Designing an antibody Fv against an IS6 family transposase

How do you cover a surface where aromatic and aliphatic side chains sit beside charged and polar ones? Burying the first kind pays, while burying the second costs water that a partner must replace. That is the problem posed by this IS6 family transposase from the Bacillus cereus group, or possibly one domain of it.

The target sequence: MKYFKGNQFKQNIILIAVGYYCRFSLSYRDVSETLKECGVSVHPTTVIHWVHEYGNLIYQMWKKKDKSTDLLGI

The starting Fv: VH: QVQLQESGPGLVKPSETLSLTCTVSGGPVRFSVWSWIRQPPGKGLEWIGYIDLFETPNYNPSLKSRVTISVDTAKNQFSLNLNSVTAADTAVYYCARIKVIFTESDTGTRTFSVWGQGTPVTVSS VL: DIVMTQSPLSLPVTPGEPASMSCRSSQSLEDDDGDNFLDWYLQKPGQSPQLLIYLASTRASGVSDRFSGSGSGTNFTLKISRVEAEDVGVYYCMQNYDDLPTFGPGTKVDIK

Structure prediction before any mutation:
């Protein structure tokens, strides 16, 4: 794949974004603003698409307590 | 806003290790993507590597055997170590922040959006 | 590695006139969505590089609309509609299509 070839990088950003939305009950705009502080420019509409496309998968991964939750500072 | 400042010795002997530090101000070093780039005298730019949001490095294959990039969250810094230097490693070294931009088509790109002022390093006997 | 080339390597310009420079890549920088992964940077004398254009044609925040980028695939152009004295410096293109960013050799823009 293009910019994220070989890659965990885009998936990790999506995981963080969906995680913030689901865990902290943030709005899509709040998630977008949080990511901006991390140097990630993403429109709230894109966050909506990520939640809709990946939300259930990521929620099930979170229930299983994987390594990605350590990076969110849990 | 985020500002970057390189520091380290300006002179390094051949075969030794070049160690540089980038001090980050105006924001935390954690959860960002940081890069080193260099520019030999009178020449163009060469990317050295980056360290991602999860502190996983990715290095230029031409330098990979000699380079280490790391983050120190306590000091709000990230660093470059380049082993076994030669005269070919003489350059101005820049630290930079990578900004990740997702378009409406869900295309992500990475840009070098913020640069330090650069620090000259000479490798000489 | 994706090799980047630029022409001309030296571009003398006259203030008030347009200027144009080219960048070519050894492989297509265009993805399946039609996005082209090409940046332009300006390094003014004695300064660090600064981002001008990303994704071939999108101006970075704060960059004058005198600058425009175009092109696709392997062939890209940066244009300055009216050159100003502050535009002096070296212009680098860079590809970020793969996970090994590579820069062109630069086009040095000087006032005649």

Binder residues are labelled VH or VL, and all others are the target's. Numbering runs sequentially along each chain, without an antibody scheme. Every structure here, and every gain, loss or tie, is a computed estimate rather than a measurement. The starting design, our first running best, has no reliable pose.

Trial 1. We begin with VH Asp52 to Gln and VL Asp31 to Asn, neither position having known contacts. The predicted effect on binding is neutral. Removing these negative charges leaves the pose uncertain.

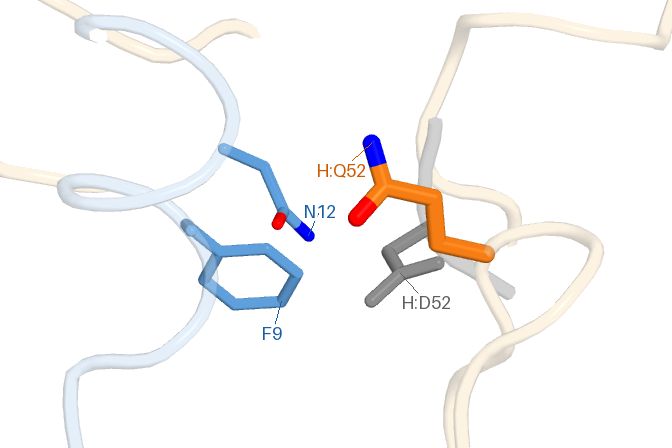
VH Asp52 to Gln near target Phe9 and Asn12, with the old side chain gray, the new one orange and target residues blue. In every panel, a dashed line is a polar contact in that particular model; the text counts only contacts that most of the models share.

Trial 2. Next comes VH Val100 to Thr, in CDR-H3, again without known contacts. Against the running best, computed binding is worse. A hydroxyl replaces a methyl, but no dependable pose explains the cost.

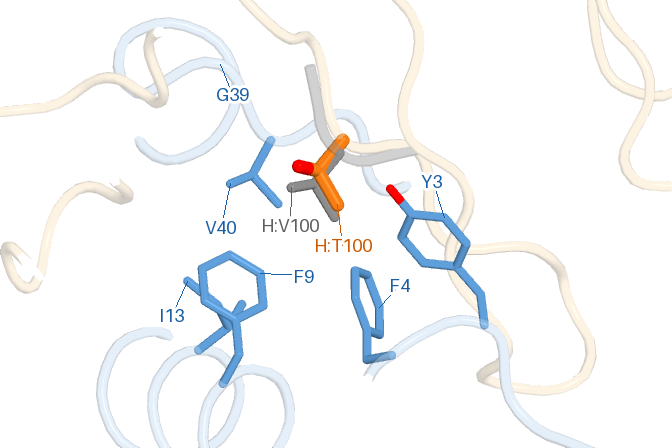
VH Val100 to Thr, with target Phe9, Gly39 and Val40.

Trial 3. VH Arg30 to Ser is paired with VH Thr107 to Asp, both with unknown partners. The pair is predicted to reduce affinity. The binder becomes more negative, and its placement stays unresolved.

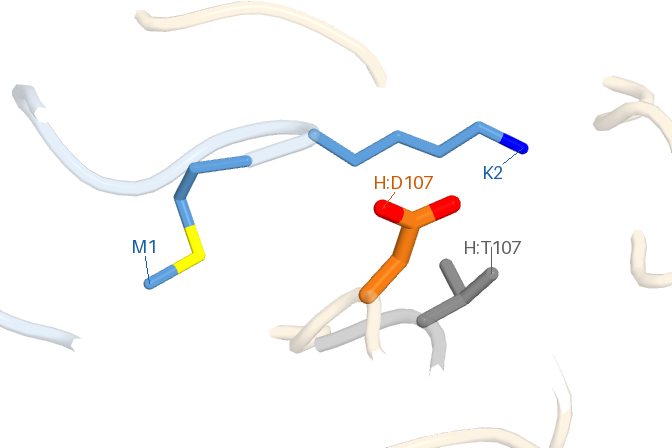
VH Thr107 to Asp, with target Met1 and Lys2.

Trial 4. Take VH Phe102 to Asp with VH Arg110 to Glu, neither yet placed on the target. Predicted affinity falls. No pose settles, though losing an aromatic ring may remove useful packing surface.

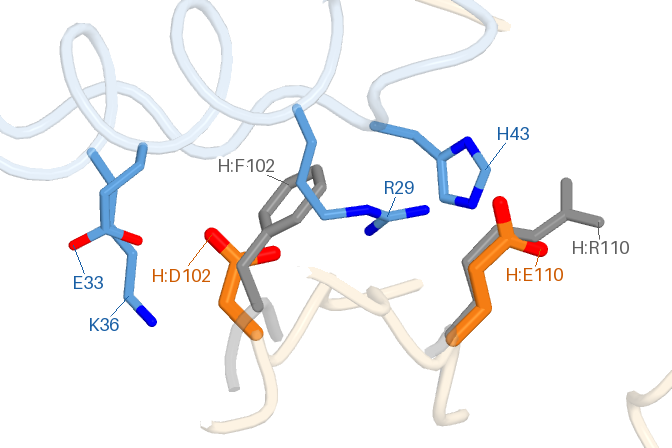
VH Phe102 to Asp and VH Arg110 to Glu, the old binder laid onto the new pose, with target Arg29, Glu33, Lys36 and His43.

Trial 5. Now we try VH Leu53 to Tyr and VH Ile101 to Val, also without assigned contacts. The model finds essentially no effect. One side chain grows, the other shrinks, and docking remains uncertain.

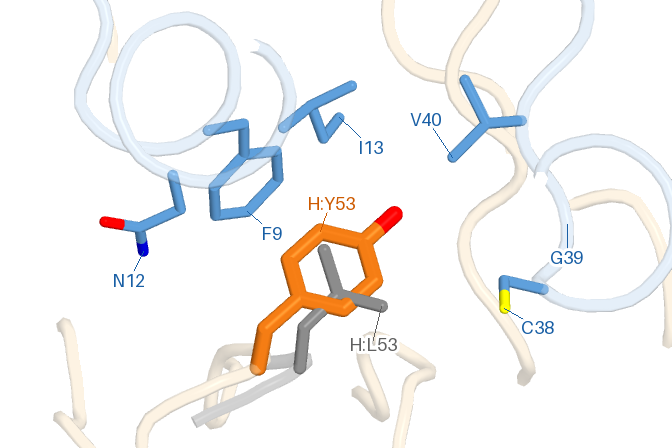
VH Leu53 to Tyr, with target Phe9, Asn12 and Ile13.

Trial 6. Here are VH Asp106 to Pro and VL Asp98 to Pro, whose contacts are unknown. Modelled binding is judged worse. Proline removes charge and constrains the backbone, but without a trustworthy pose we cannot say which matters.

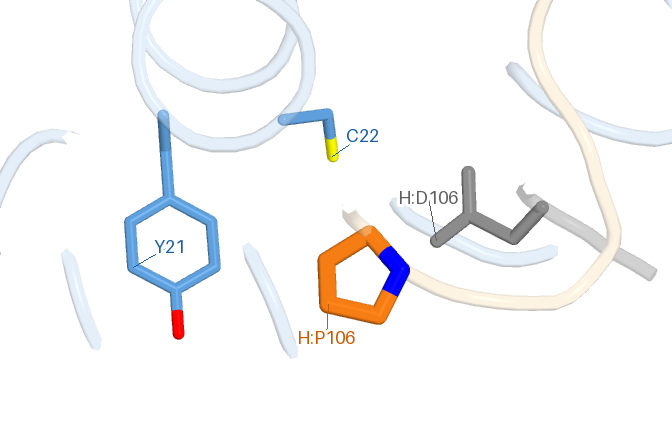
VH Asp106 to Pro, the old binder laid onto the new pose, with target Tyr21 and Cys22.

Trial 7. VH Val100 to Thr returns, alongside VH Gly108 to Glu, neither having established contacts. The pair is predicted to enhance affinity, and becomes the running best. We now have a credible pose. VH Thr100 packs against Phe9 and makes backbone-to-backbone hydrogen bonds with Gly39 and Ser41, while VH Glu108 hydrogen-bonds to Asn7. Since threonine alone was unfavorable, the glutamate probably matters, either itself or through the combination.

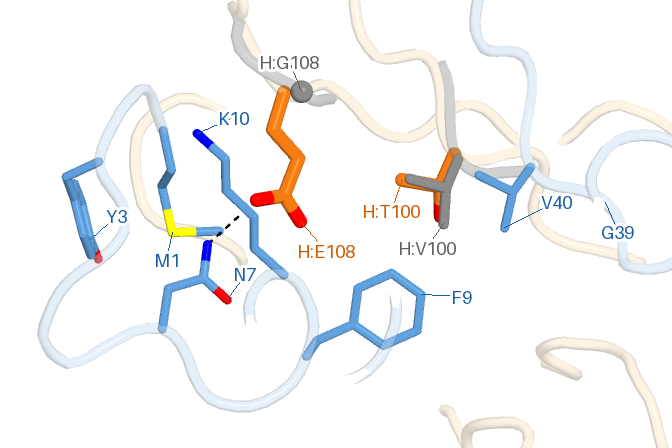
VH Val100 to Thr and VH Gly108 to Glu, with target Asn7, Phe9, Gly39 and Val40.

Trial 8. We make VH Asp106 to Ile and VL Asp99 to Ser. The first aspartate forms a salt bridge with Lys10, and the second has no stable contact. Predicted affinity falls sharply. The pose becomes unreliable, plausibly because isoleucine cannot pair with the lysine.

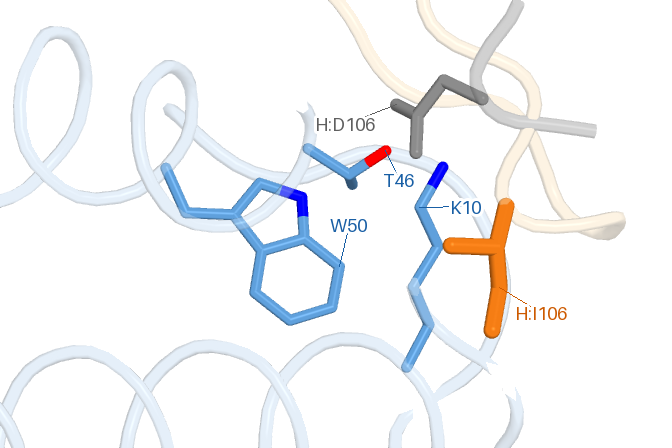
VH Asp106 to Ile, with target Lys10, Thr46 and Trp50.

Trial 9. Consider VH Leu53 to Phe and VH Ser105 to Glu. The leucine rests against Phe9, while the serine has no regular partner. The computed effect is neutral. The ring reaches both Phe9 and Ile13, and the glutamate engages nothing steadily, so leucine may already supply enough packing.

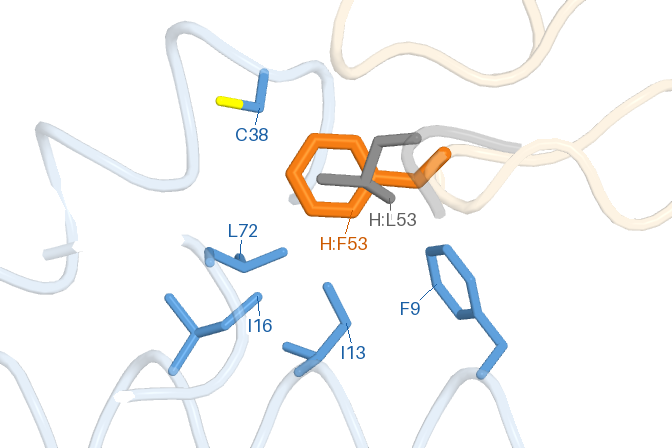
VH Leu53 to Phe, with target Phe9, Ile13 and Ile16.

Trial 10. The replacements are VH Phe54 to Met and VH Glu104 to Ser. The phenylalanine covers Phe9, Asn12, Ile13 and Ile16, whereas the glutamate only grazes His43 and Thr46. Binding is predicted to be worse. The pose loses definition. Flexible methionine may cover that helical face less well than a ring, although the serine could share the blame.

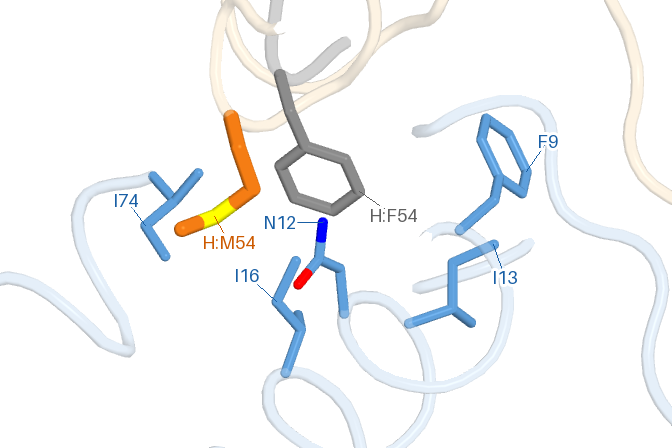
VH Phe54 to Met, with target Phe9, Asn12, Ile13 and Ile16.

Trial 11. Next are VH Phe31 to Met, where the ring touches Cys38, and VL Tyr97 to Phe, which has no lasting contact. The prediction is affinity-neutral. Methionine keeps the Cys38 contact and VL Phe97 gains none, suggesting that this contact does not require a ring.

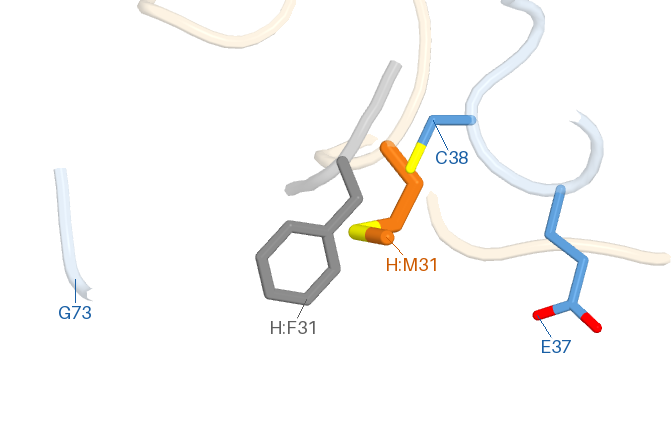
VH Phe31 to Met, with target Glu37 and Cys38.

Trial 12. We lengthen two acids, VH Asp52 to Glu and VH Asp106 to Glu. The former lies against Phe9, and the latter pairs with Lys10. Computed affinity drops steeply. No reliable pose remains. Both charges are preserved, so reach and geometry probably matter at one or both positions.

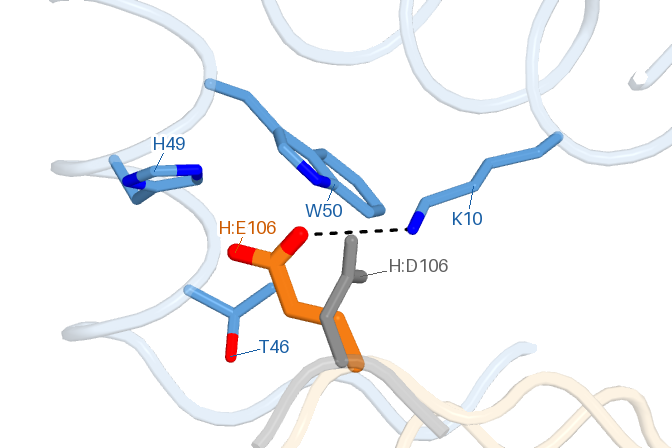
VH Asp106 to Glu, with target Lys10, Thr46 and Trp50.

Trial 13. VH Glu104 to Ser, at the edge of His43 and Thr46, is combined with VH Asp106 to Phe, at the Lys10 salt bridge. The predicted effect is strongly unfavorable. Again the pose is uncertain. Every variant replacing VH Asp106 has fared worse, which suggests a need for a short acid, though each carried another replacement.

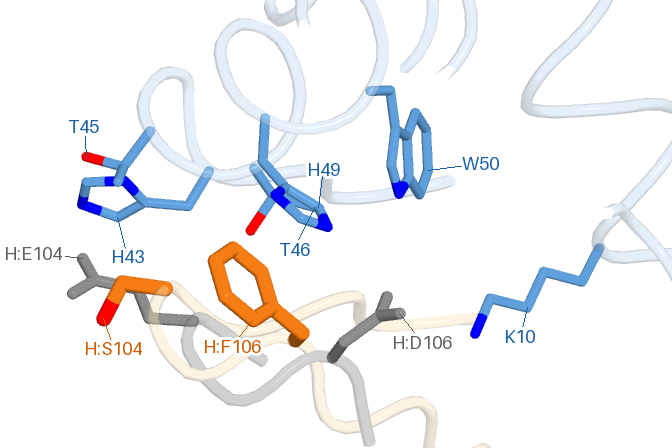
VH Asp106 to Phe and VH Glu104 to Ser, with target Lys10, His43, Thr46 and Trp50.

Trial 14. VH Lys99 to Glu reverses a charge that just brushes Gly39 and Ser41. Modelled binding is about equivalent, so the running best stays. Yet the glutamate forms a salt bridge with Lys36, and both touches and hydrogen-bonds to Ser41. Perhaps shedding water costs what these contacts earn.

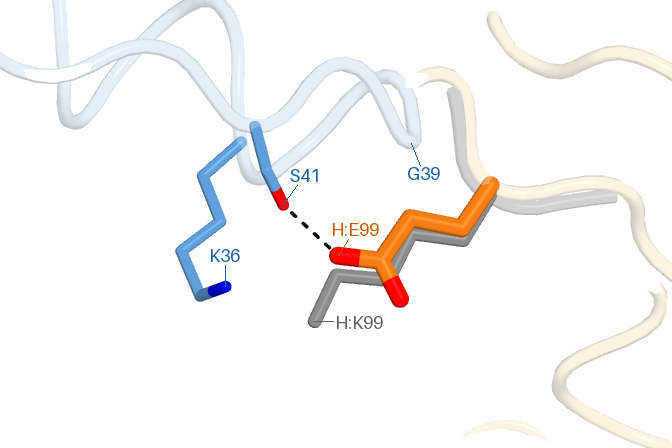
VH Lys99 to Glu, with target Lys36, Gly39 and Ser41.

Trial 15. VH Val33 to Ser changes a CDR-H1 residue that leans on Phe9. It is predicted to enhance affinity greatly, and we carry it forward. The serine has no steady target contact. VH Asp106 gains packing against Trp50, while VH Phe31, VH Ile101 and VH Arg110 lose theirs with Cys38, Ser41 and Phe9, respectively. These contacts hardly explain the gain; a smaller side chain may let the loops settle better around Phe9.

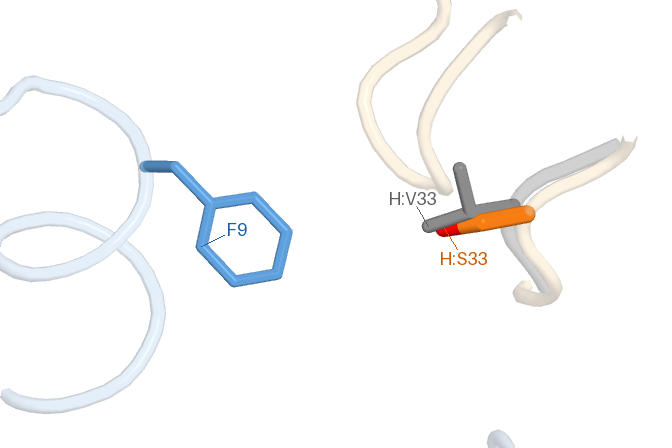
VH Val33 to Ser, with target Phe9.

Trial 16. We revisit VH Lys99 to Glu, still only skimming Gly39 and Ser41, together with VL Pro101 to Phe, which has no stable contact. Predicted affinity rises, giving a new running best. VH Glu99 pairs with Lys36 and hydrogen-bonds to Ser41, while VL Phe101 finds no target partner. VH Glu104 gains packing with His43, but VH Thr100 loses Val40, and VH Asp106 loses its Trp50 packing and a backbone hydrogen bond with Lys10. Glutamate alone was neutral earlier, so the gain may depend on VH Ser33 or an indirect effect of VL Phe101.

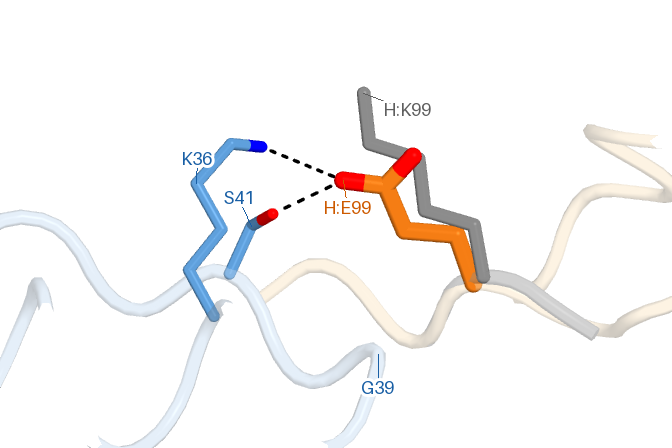
VH Lys99 to Glu, with target Lys36, Gly39 and Ser41.

Trial 17. VH Pro28 to Ser and VL Tyr97 to Arg alter residues without steady target contacts. The prediction shows no real effect. Neither new residue engages the target. VH Phe31 regains Cys38, VH Leu53 loses Ile13, and the VH Glu99 bridge to Lys36 disappears, hinting that this bridge is dispensable.

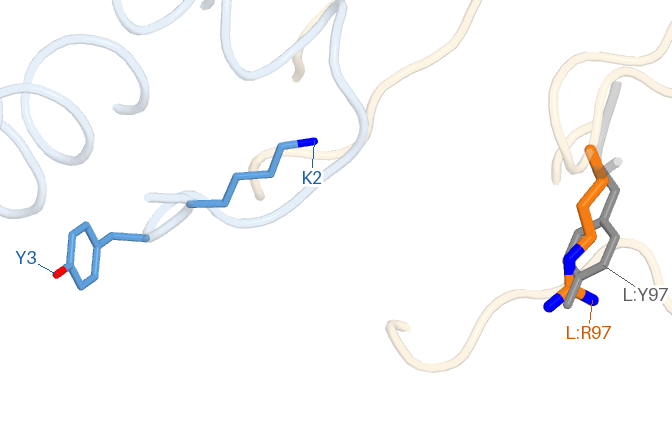
VL Tyr97 to Arg, with target Lys2 and Tyr3.

Trial 18. We combine VH Asp52 to Glu, against Phe9, with VH Arg97 to Leu, where arginine hydrogen-bonds to the Glu37 backbone. Computed binding is judged worse. The glutamate keeps Phe9, but leucine has no steady contact, and the pose shifts. VH Phe31 picks up Ile13, Ile16 and Leu35, while VH Leu53 loses Ile13 and VH Phe54 loses both isoleucines. Either the longer acid or the missing hydrogen bond could be responsible.

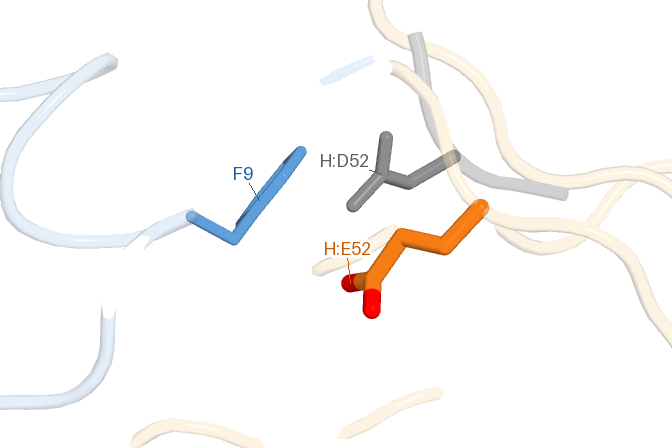
VH Asp52 to Glu, with target Phe9.

The best design overall comes from trial 16, with a confidently modelled interface and predicted binding far better than at the start. It carries VH Ser33, VH Glu99, VH Thr100, VH Glu108 and VL Phe101.

Its sequence: VH: QVQLQESGPGLVKPSETLSLTCTVSGGPVRFSSWSWIRQPPGKGLEWIGYIDLFETPNYNPSLKSRVTISVDTAKNQFSLNLNSVTAADTAVYYCARIETIFTESDTETRTFSVWGQGTPVTVSS VL: DIVMTQSPLSLPVTPGEPASMSCRSSQSLEDDDGDNFLDWYLQKPGQSPQLLIYLASTRASGVSDRFSGSGSGTNFTLKISRVEAEDVGVYYCMQNYDDLFTFGPGTKVDIK

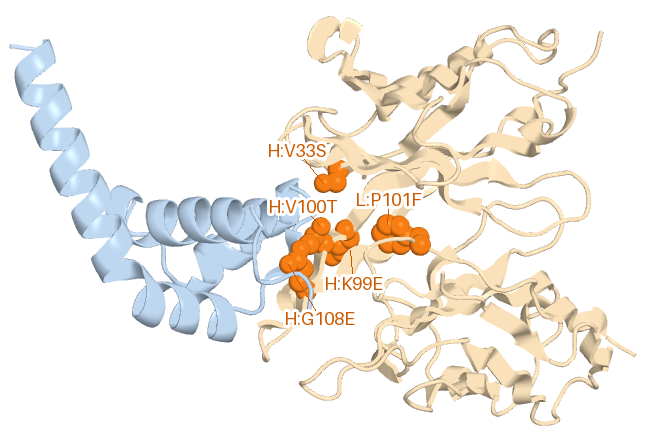
The final complex, with the target pale blue, the binder pale orange and side chains that differ from the start as orange spheres.

So what does this target want? The predictions favor hydrophobic cover around Phe9 and Ile13, supplied by leucine or phenylalanine at VH 53 and rings at VH 54 and VH 102. VH Phe102 also reaches Lys10, Val40, Val42 and Trp50. Together with VH Thr100, it pairs its backbone with the target's at Gly39, Ser41 and His43, while VH Thr103 and VH Glu104 make backbone hydrogen bonds to Thr46.

Around this core, they favor a short acid at VH 106 for Lys10 and Trp50, glutamate at VH 108 for Asn7, and arginine at VH 97 for the Glu37 backbone. VH Glu99 suits Lys36 but brought no predicted gain alone. The clearest single preference is serine over valine at VH 33.

They argue against replacing VH Asp106, lengthening VH Asp52 or giving up the rings at VH 54 and VH 102, though all these warnings rest on paired replacements.